The binder covers a mostly helical surface of the arginine repressor from the Enterobacter cloacae complex. One target helix presents leucine and aromatic side chains among polar and charged ones, and a neighbouring loop adds a hydrophobic leucine and proline pair. The binder is a 112-residue nanobody, and both chains are numbered sequentially, without an antibody numbering scheme. All structures and outcomes here come from computation, not from experiment.

Target sequence: MNPQLRPAPDAARTVSEMVVSVEHNSEFILIHTVAGYGRAVARILDYHQLPEILGVVAGSSIVWVAPRVVKRTALVHKQINYFTQNALIFTKNRLH

Starting nanobody: EVQLVESGGGLVQAGGSLRLSCVASGITISPSYNAWYRQPPGNERDWVATIIRDDELYADSVKGRFTVSRDNAKNTLYLQMNSLEPEDTATYYCWDGLYGIWGQGTLVTVSS

Folding the sequences together gives this model.
């Protein structure tokens, strides 16, 4: 009875389940992921092209996120928490 | 066509108030993530305020003076600017995080 249960719920749950923690030290953000999912999480961040992210570097189970402005690390931390919880929004929503 | 259109800018004296609006067309402003940025003359675009679901975040320079809000029924993002200072002079831009797009900007000039 519920055709609306298709892929979107699985995609969102997959991203939120890949992330163990999101931490920061007021200079950069570290995302700890389930082993092997670092690059997948980094790609999701890249798709959104967040203006406050200078860059990301992915390892096997960690993503290092450089804030564009160090004093705004807490803003980037909140953005990342939002996207790890709501990663249903992908390239389909990107406009050129 | 998908776009964001800012309005409400203008000339105002220091101490005054303005309310900026950003109307989305061709998309629904997401209940997720929206922001205001500003670009002072001769400077880079800089962050002003962000609204993520129920959370509001502000740059230190505008805390207590500016309020960001969203009216989903009108598909509109707002920036209420009070106690304006000459340093607030800039072109103000809205940004939608769902689609990663910018508006065209509205000029705010604060004179002494």
């Amino acid at each position: 009875m519920n055709p609306q249960l298709r892929p979107a719920p699985d995609a969102a749950r997959t991203v939120s389940e890949m992330v163990v923690s999101v931490e920061h030290n007021s200079e950069f953000i570290l995302i700890h992921t389930v082993a092997g999912y670092g690059r997948a999480v980094a790609r999701i961040l890249d798709y959104h092209q967040l203006p406050e992210i200078l860059g990301v570097v992915a390892g096997s189970s960690i993503v290092w996120v450089a804030p564009r402005v160090v004093k705004r690390t807490a803003l980037v931390h909140k953005q990342i928490n939002y996207f790890t919880q709501n990663a249903l929004i992908f390239t389909k929503n990107r406009l050129h | 066509e998908v776009q964001l259109v800012e309005s409400g800018g203008g000339l105002v004296q220091a101490g005054g108030s303005l309310r900026l609006s950003c109307v989305a067309s061709g998309i629904t402003i997401s209940p997720s993530y929206n922001a205001w940025y500003r670009q002072p003359p001769g400077n880079e675009r800089d962050w002003v305020a962000t609204i993520i679901r129920d959370d509001e975040l502000y740059a230190d320079s505008v805390k207590g003076r500016f309020t960001v809000s969203r009216d989903n029924a009108k598909n509109t993002l707002y920036l209420q600017m009070n106690s304006l200072e000459p340093e607030d002079t800039a072109t103000y831009y809205c940004w939608d995080g769902l689609y990663g797009i910018w508006g065209q900007g509205t000029l705010v000039t604060v004179s002494s």

In the starting model, binder Tyr33 in CDR1 and Thr50, Ile52, Arg53, Asp55 and Leu57 in CDR2 line the target helix from Leu75 to Tyr82. Binder Tyr37, Trp95 and Trp102 surround target Pro51, while binder Asp46 and Trp47 meet target Arg72. In CDR3, Leu98 and Tyr99 reach the target's C-terminal segment. Each mutant is built from and compared with the reference, the best design so far, which is initially this nanobody.

## Mutant 1

Asp55Asn with Leu57Val is predicted to diminish binding sharply. In the reference CDR2, Asp55 forms a salt bridge with target Lys78, and Leu57 rests against target Leu75 and Lys78. The mutant cannot be placed reliably on the target. Either the lost charge or the shorter hydrophobic side chain could be responsible, and neither mutation is kept.

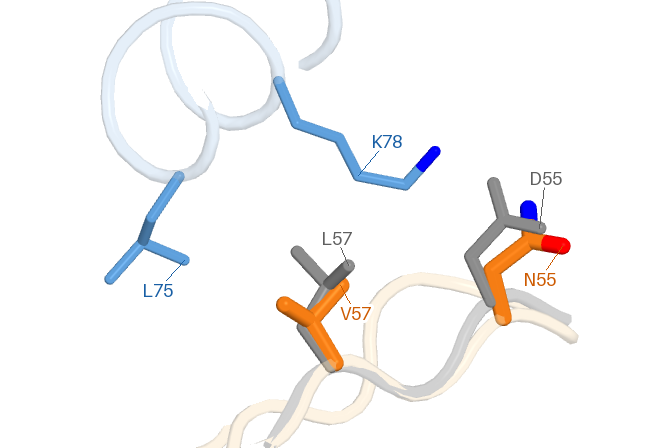
Asp55Asn and Leu57Val overlaid on the reference pose, with old side chains in gray, new ones in orange, and target Leu75 and Lys78 in blue. Throughout, dashed lines are the polar contacts of just the one model drawn; only those that persist from model to model count as bonds in the text.

## Mutant 2

Asp55Gln with Leu57Val also comes out far behind in the prediction and is dropped. Again, no dependable binding arrangement emerges. Glutamine is longer than asparagine but equally unable to form a salt bridge with target Lys78. Because both mutants share Val57, they cannot separate the two positions.

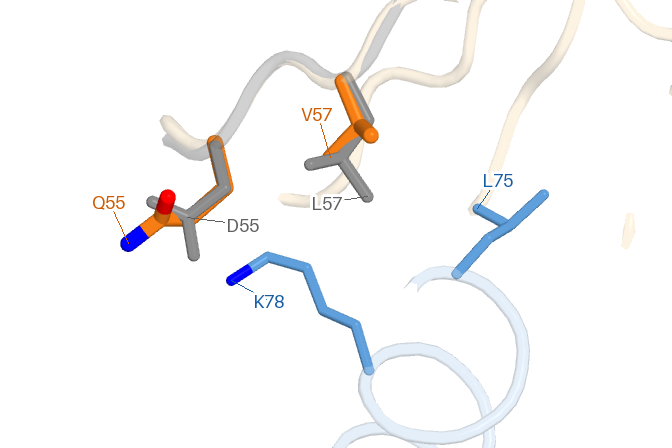
Asp55Gln and Leu57Val overlaid on the reference pose beside target Leu75 and Lys78.

## Mutant 3

Pro31Lys with Arg53Asn is predicted to boost binding, and this mutant becomes the reference. In CDR1, Pro31 has no consistent target contact, whereas Lys31 makes a backbone hydrogen bond to target Tyr82. Binder Asn53 lies against that tyrosine as Arg53 does, and binder Leu98 now joins it. Replacing proline frees a backbone amide and relaxes the loop, which may allow the new bond, although either mutation could contribute.

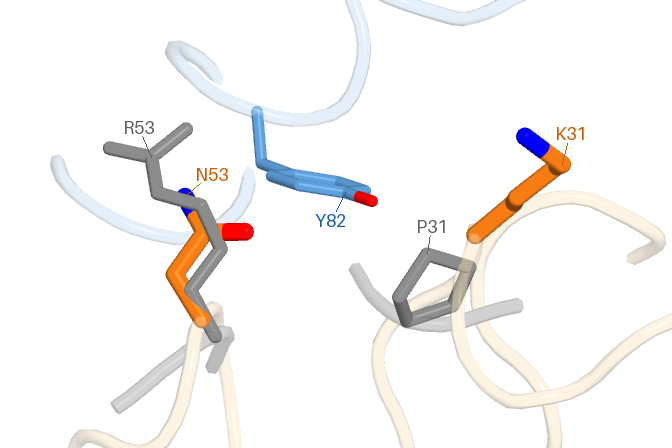
Pro31Lys and Arg53Asn near target Tyr82, with the old binder superposed on the new pose.

## Mutant 4

The mutant carrying Leu98Gly and Gly100Leu is expected to be a weaker binder and is set aside. In the reference CDR3, Leu98 contacts target Tyr82, Phe83, Asn86 and Ala87, and its backbone hydrogen-bonds to target His48. Gly98 only grazes Tyr82. Leu100 settles against His48, but binder Gly97 loses its backbone bond to that histidine and binder Asn53 leaves Tyr82. The added leucine apparently cannot make up for these losses.

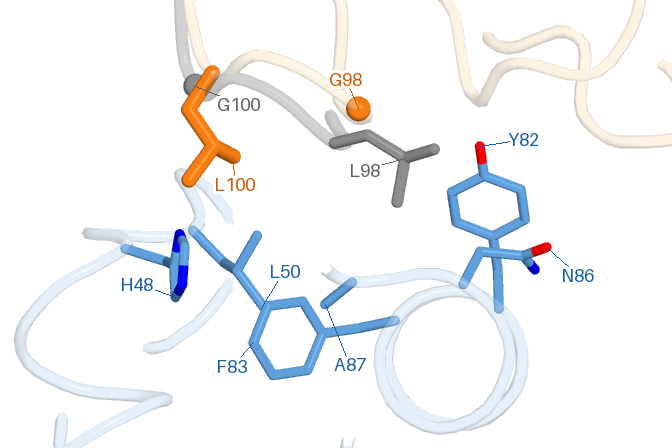
Leu98Gly and Gly100Leu with target His48, Tyr82, Phe83, Asn86 and Ala87.

## Mutant 5

Ile52Trp with Asp55Tyr is predicted to diminish binding greatly, so the reference stands. Binder Ile52 normally fits against target Lys78, Gln79 and Tyr82, beside the salt bridge from binder Asp55. Two large rings may crowd CDR2 against the helix, but the mutant's placement is too uncertain to show this.

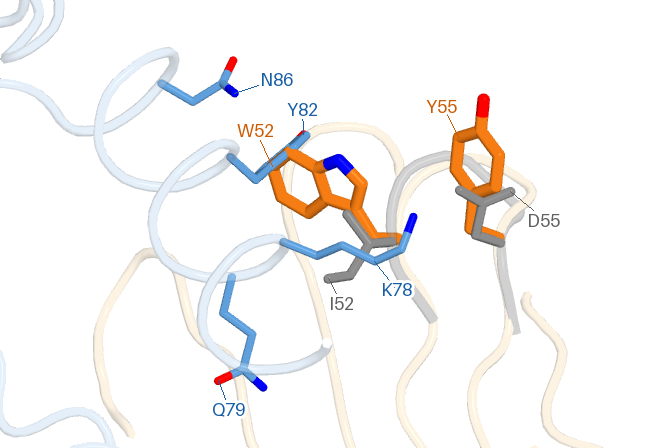
Ile52Trp and Asp55Tyr overlaid on the reference pose with target Lys78, Gln79, Tyr82 and Asn86.

## Mutant 6

Ser32Thr with Leu98Ala comes out behind in the prediction and is not retained. Binder residue 32 only brushes target Tyr82 in either form. Ala98 gives up leucine's broad packing for faint contact with target His48 and Phe90, and binder Asn53 again leaves Tyr82. Together with mutant 4, this suggests that position 98 needs a side chain with some reach.

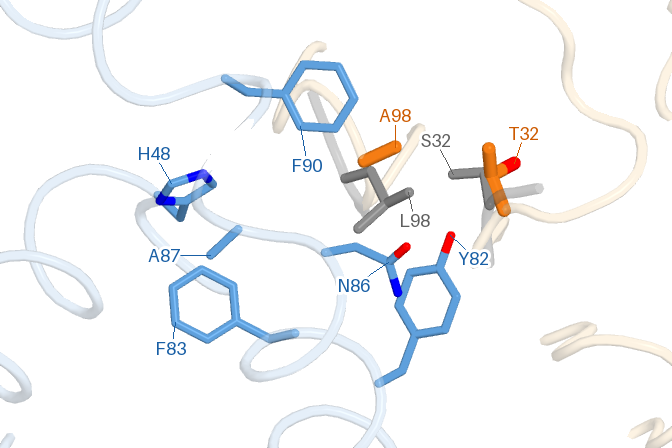
Ser32Thr and Leu98Ala with target His48, Tyr82, Phe83 and Phe90.

## Mutant 7

Combining Ser32Ile and Gly100Leu is expected to give a weaker binder, leaving the reference unchanged. Ile32 presses on target Tyr82 and Leu100 on target His48, while binder Tyr33 gains a hydrogen bond to target Gln79. However, the backbone bonds from binder Lys31 and Gly97 disappear, and binder Leu98 trades target Tyr82 for Phe90. The extra bulk may displace the loops at a cost that outweighs the new contacts.

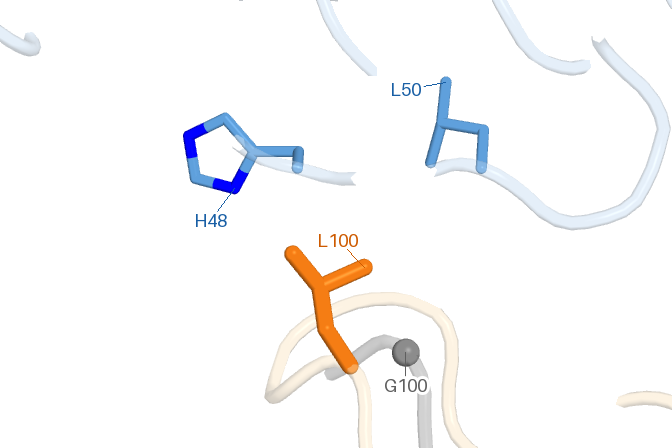
Gly100Leu beside target His48 and Leu50.

## Mutant 8

Tyr99Val with Gly100Gln is predicted to diminish binding and is discarded. Tyr99 lightly touches target His48, whereas Val99 has no lasting contact. Gln100 leans on His48 and hydrogen-bonds to its backbone, but binder Gly97 loses its own bond to that residue. As with Leu100, a side chain here may compete with Gly97 for the histidine.

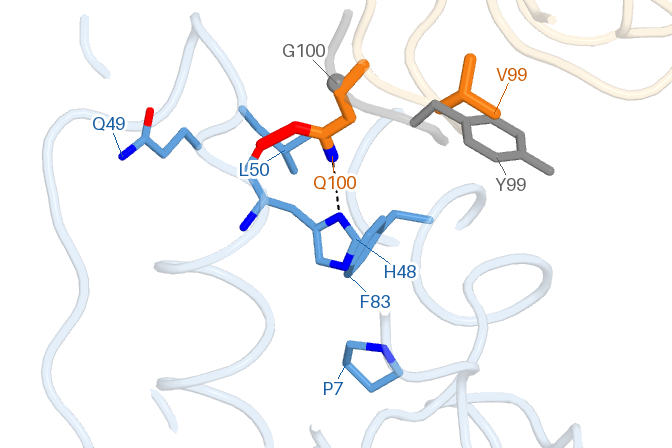
Tyr99Val and Gly100Gln with target Pro7, His48, Gln49, Leu50 and Phe83.

## Mutant 9

Trp95Leu with Gly97Arg comes out far behind in the prediction, and neither mutation is kept. In the reference CDR3, Trp95 covers target Leu50 and Pro51, and the Gly97 backbone bonds to target His48. The mutant finds no well-defined position. Leucine offers less hydrophobic surface than tryptophan, and arginine may not fit where glycine sits, so either could be at fault.

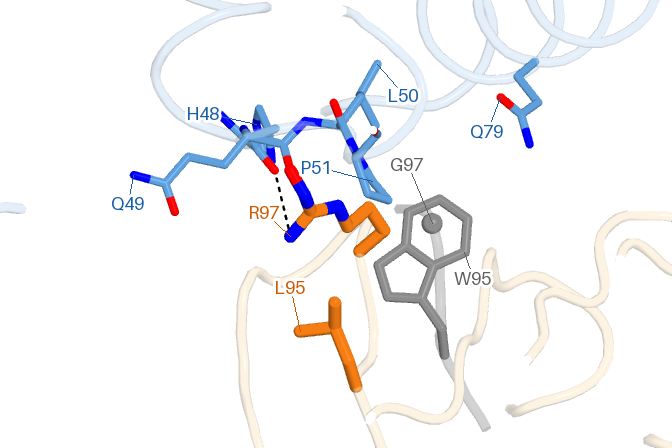
Trp95Leu and Gly97Arg with target His48, Gln49, Leu50, Pro51 and Gln79.

## Mutant 10

The mutant with Tyr33Leu and Glu56Pro is expected to be a stronger binder and becomes the reference. Leu33 keeps tyrosine's contacts with target Gln79 and Tyr82 but not Phe83, and binder residue 56 makes no steady contact before or after. Binder Thr50 gains a hydrogen bond to Gln79, while the binder's Asp55 salt bridge and Gly97 backbone bond are lost. These contacts do not clearly explain the gain. Leucine may fit the helix better, or proline may stiffen CDR2.

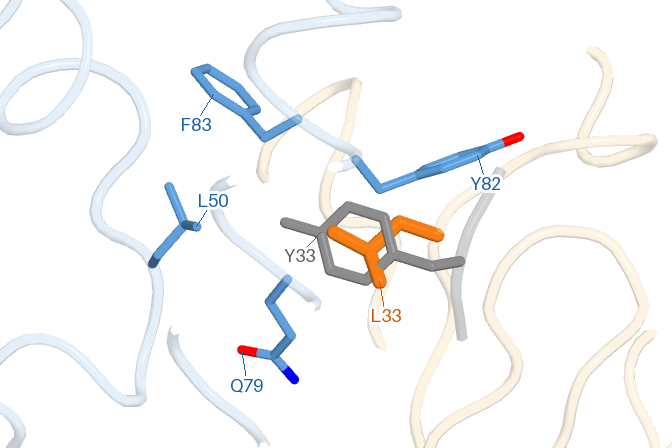
Tyr33Leu with target Leu50, Gln79, Tyr82 and Phe83.

## Mutant 11

Asn53Tyr with Gly100Asp is predicted to diminish binding substantially and is rejected. Tyr53 contacts target Tyr82 as Asn53 does, and Asp100 only skims target Tyr47, His48 and Gln49. Binder Thr50 loses its bond to target Gln79, and binder Leu98 separates from target Phe83. A carboxylate without a clear partner may be costly at this edge, though Tyr53 could share the blame.

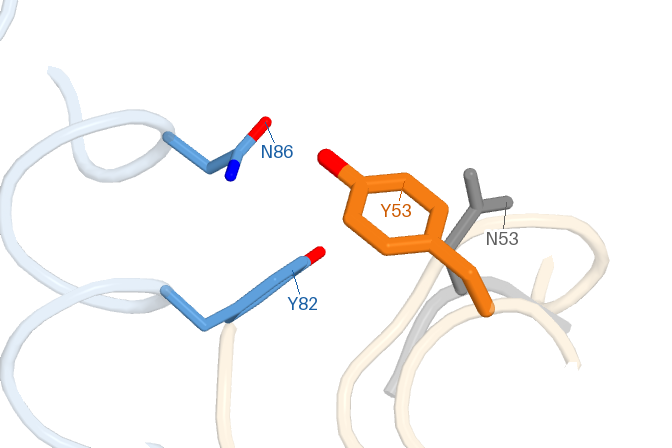
Asn53Tyr beside target Tyr82 and Asn86.

## Mutant 12

Ser32Thr with Leu33Asn comes out behind in the prediction, and the reference holds. The nanobody docks differently, with Thr32 making no stable contact. Where Leu33 sits against target Gln79 and Tyr82, Asn33 makes only glancing contact with target His48, Leu50 and Phe83. A small polar amide probably suits this largely hydrophobic patch less well than leucine or tyrosine.

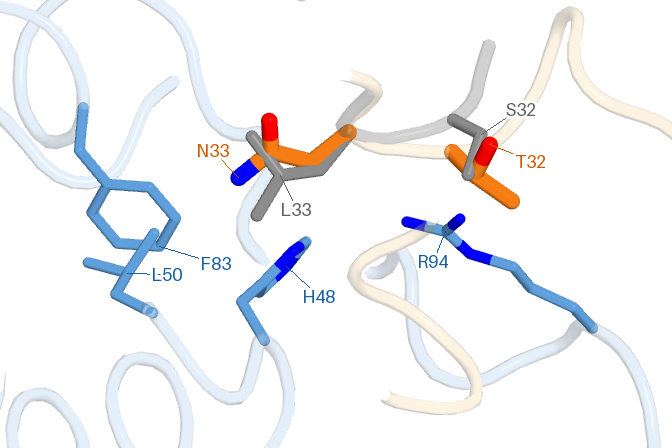
Ser32Thr and Leu33Asn with target His48, Leu50, Phe83 and Arg94, the old binder superposed on the new pose.

## Mutant 13

Ser32Thr with Leu98Gln is predicted to boost binding, and both mutations pass into the reference. Thr32 still only brushes target Tyr82. Gln98 exchanges leucine's contacts with target Phe83, Asn86 and Ala87 for packing against target Leu88 and a backbone hydrogen bond to target His48.

The nanobody shifts, so that its Gly97 bonds to His48 again, its Leu33 reaches Phe83 and its Tyr99 meets target Leu5. Binder Thr50 loses its bond to target Gln79, and binder Asn53 leaves Tyr82. Glutamine supplies the reach that glycine and alanine lack and may help reseat CDR3, although its effect is not isolated from that of Thr32.

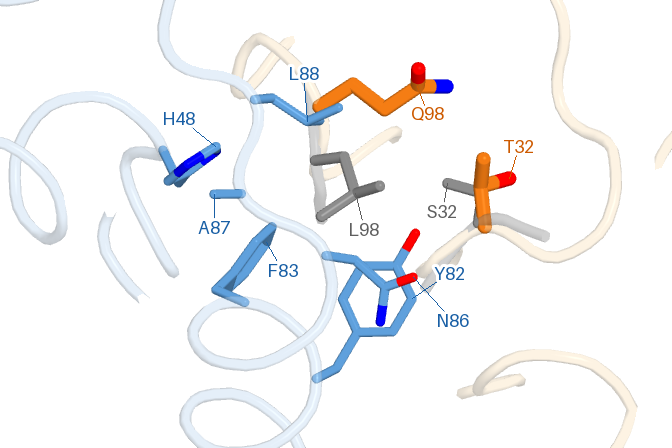
Ser32Thr and Leu98Gln with target His48, Tyr82, Phe83 and Leu88.

## Mutant 14

Ile52Trp with Gly100Arg comes out about level in the prediction and is not adopted. In a shifted pose, Trp52 leaves target Lys78 and Gln79 to spread across His48, Tyr82, Phe83, Asn86 and Ala87. Arg100 lies along target His48 and Gln49 and hydrogen-bonds to the backbone of target Tyr47. Meanwhile, binder Lys31 loses its backbone bond, and binder Leu33 moves from Gln79 and Tyr82 to His48. The gains and losses appear to cancel.

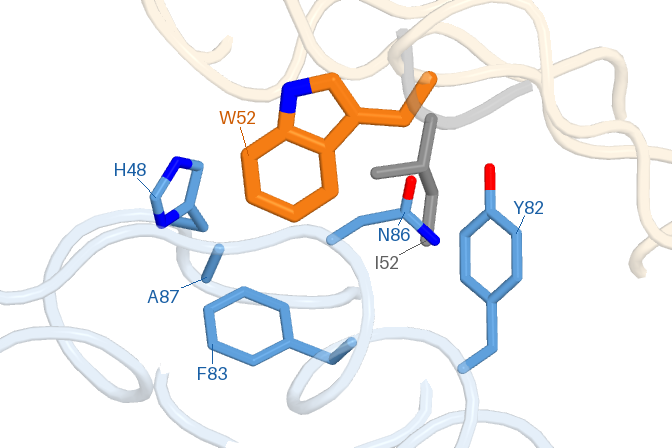
Ile52Trp with target His48, Tyr82, Phe83, Asn86 and Ala87, the old binder superposed on the new pose.

## Mutant 15

With Thr32Ser and Gly97Asp, the nanobody is expected to be a much weaker binder, so the reference stays. Ser32 remains marginal at target Tyr82. Asp97 keeps the backbone bond to target His48 and adds contact with target Phe83. However, binder Gln98 loses its bond to His48, and binder Tyr99 loses both a backbone bond to target Arg6 and packing against target Tyr47. A charged side chain at position 97 seems to unsettle the adjoining stretch of CDR3.

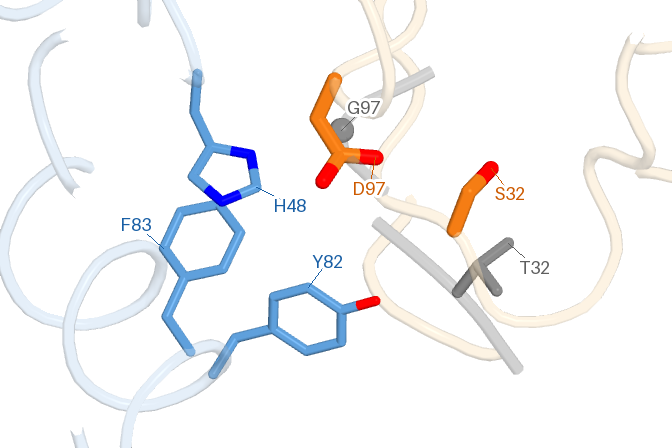
Thr32Ser and Gly97Asp with target His48, Tyr82 and Phe83.

## Mutant 16

Leu57Tyr with Gly97Arg is predicted to diminish binding severely and is dropped. In the reference, Leu57 contacts target Leu75 and Gly97 bonds to target His48, but the mutant yields no trustworthy complex. The outcome fits a preference for glycine at position 97, though the larger ring at position 57 may also interfere.

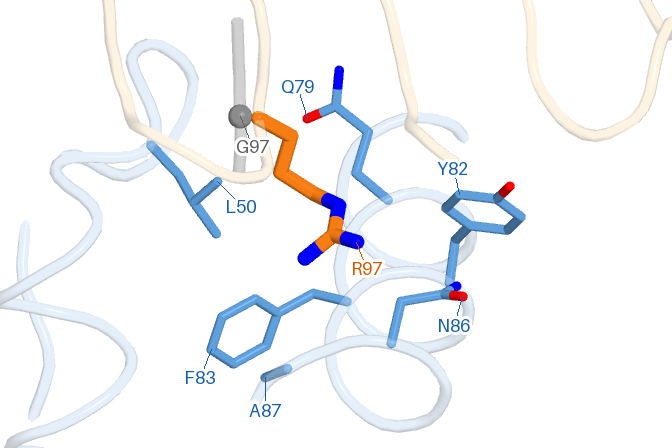
Gly97Arg with target Leu50, Gln79, Tyr82 and Phe83.

## Mutant 17

Leu57Ser with Gly100Asp comes out far behind in the prediction and is not kept. Ser57 scarcely reaches target Leu75, and Asp100 makes only slight contact with target His48 and Gln49. Binder Lys31 and Gly97 lose their backbone bonds, and binder Tyr99 leaves target Leu5. The salt bridge from binder Asp55 to target Lys78 returns without rescuing the mutant. Lost hydrophobic packing and a poorly paired charge are both plausible causes.

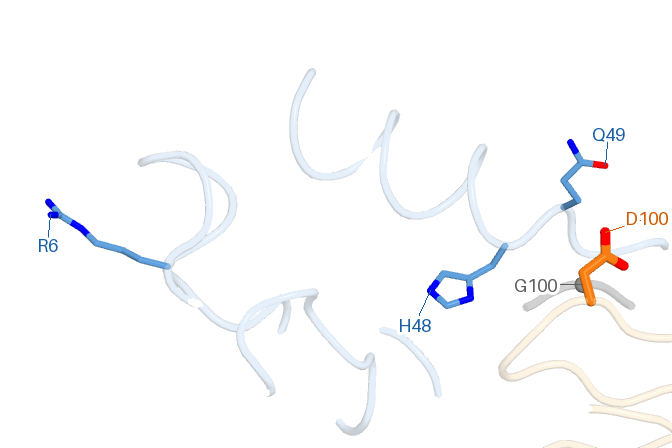
Gly100Asp beside target Arg6, His48 and Gln49.

## What the target wants from a binder

The best design overall is mutant 13, which is expected to be a much stronger binder than the starting nanobody. It carries Pro31Lys, Ser32Thr, Tyr33Leu, Arg53Asn, Glu56Pro and Leu98Gln.

Final nanobody: EVQLVESGGGLVQAGGSLRLSCVASGITISKTLNAWYRQPPGNERDWVATIINDDPLYADSVKGRFTVSRDNAKNTLYLQMNSLEPEDTATYYCWDGQYGIWGQGTLVTVSS

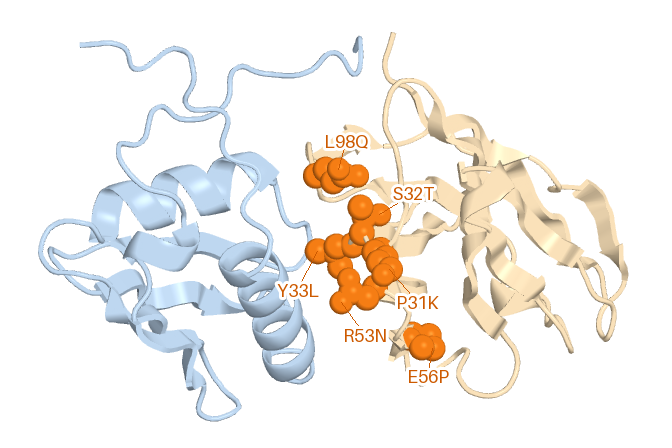
The final complex, with the target in pale blue, the binder in pale orange and the side chains that differ from the start as orange spheres.

Along the target helix, the predictions favor medium-sized hydrophobic side chains. Binder Leu33 and Ile52 together cover target Lys78, Gln79, Tyr82 and Phe83, while binder Leu57 joins Trp47 and Thr50 at target Leu75. Around target Pro51, the favored design retains the aromatic binder residues Tyr37, Trp95 and Trp102. Binder Tyr37 also hydrogen-bonds to target Glu52, and binder Asp46 pairs with target Arg72, although no mutant tests these framework positions.

The predictions also favor loops whose backbones can hydrogen-bond to the target: binder Lys31 to target Tyr82, binder Gly97 and Gln98 to target His48, and binder Tyr99 to target Arg6. This arrangement goes with a non-proline residue at binder position 31, glycine at 97, a side chain with reach at 98, and a ring at 99 against target Leu5 and Tyr47.

In the binder, they argue against charged residues at 97, very small ones at 98, asparagine at 33 and replacing Leu57. At position 100, no mutant improves on glycine: arginine is tolerated, while aspartate accompanies large predicted losses. The Asp55 salt bridge appears dispensable. Because the mutations come in pairs, these preferences remain inferences, but added packing at the expense of the loops' backbone hydrogen bonds repeatedly fails to improve predicted binding.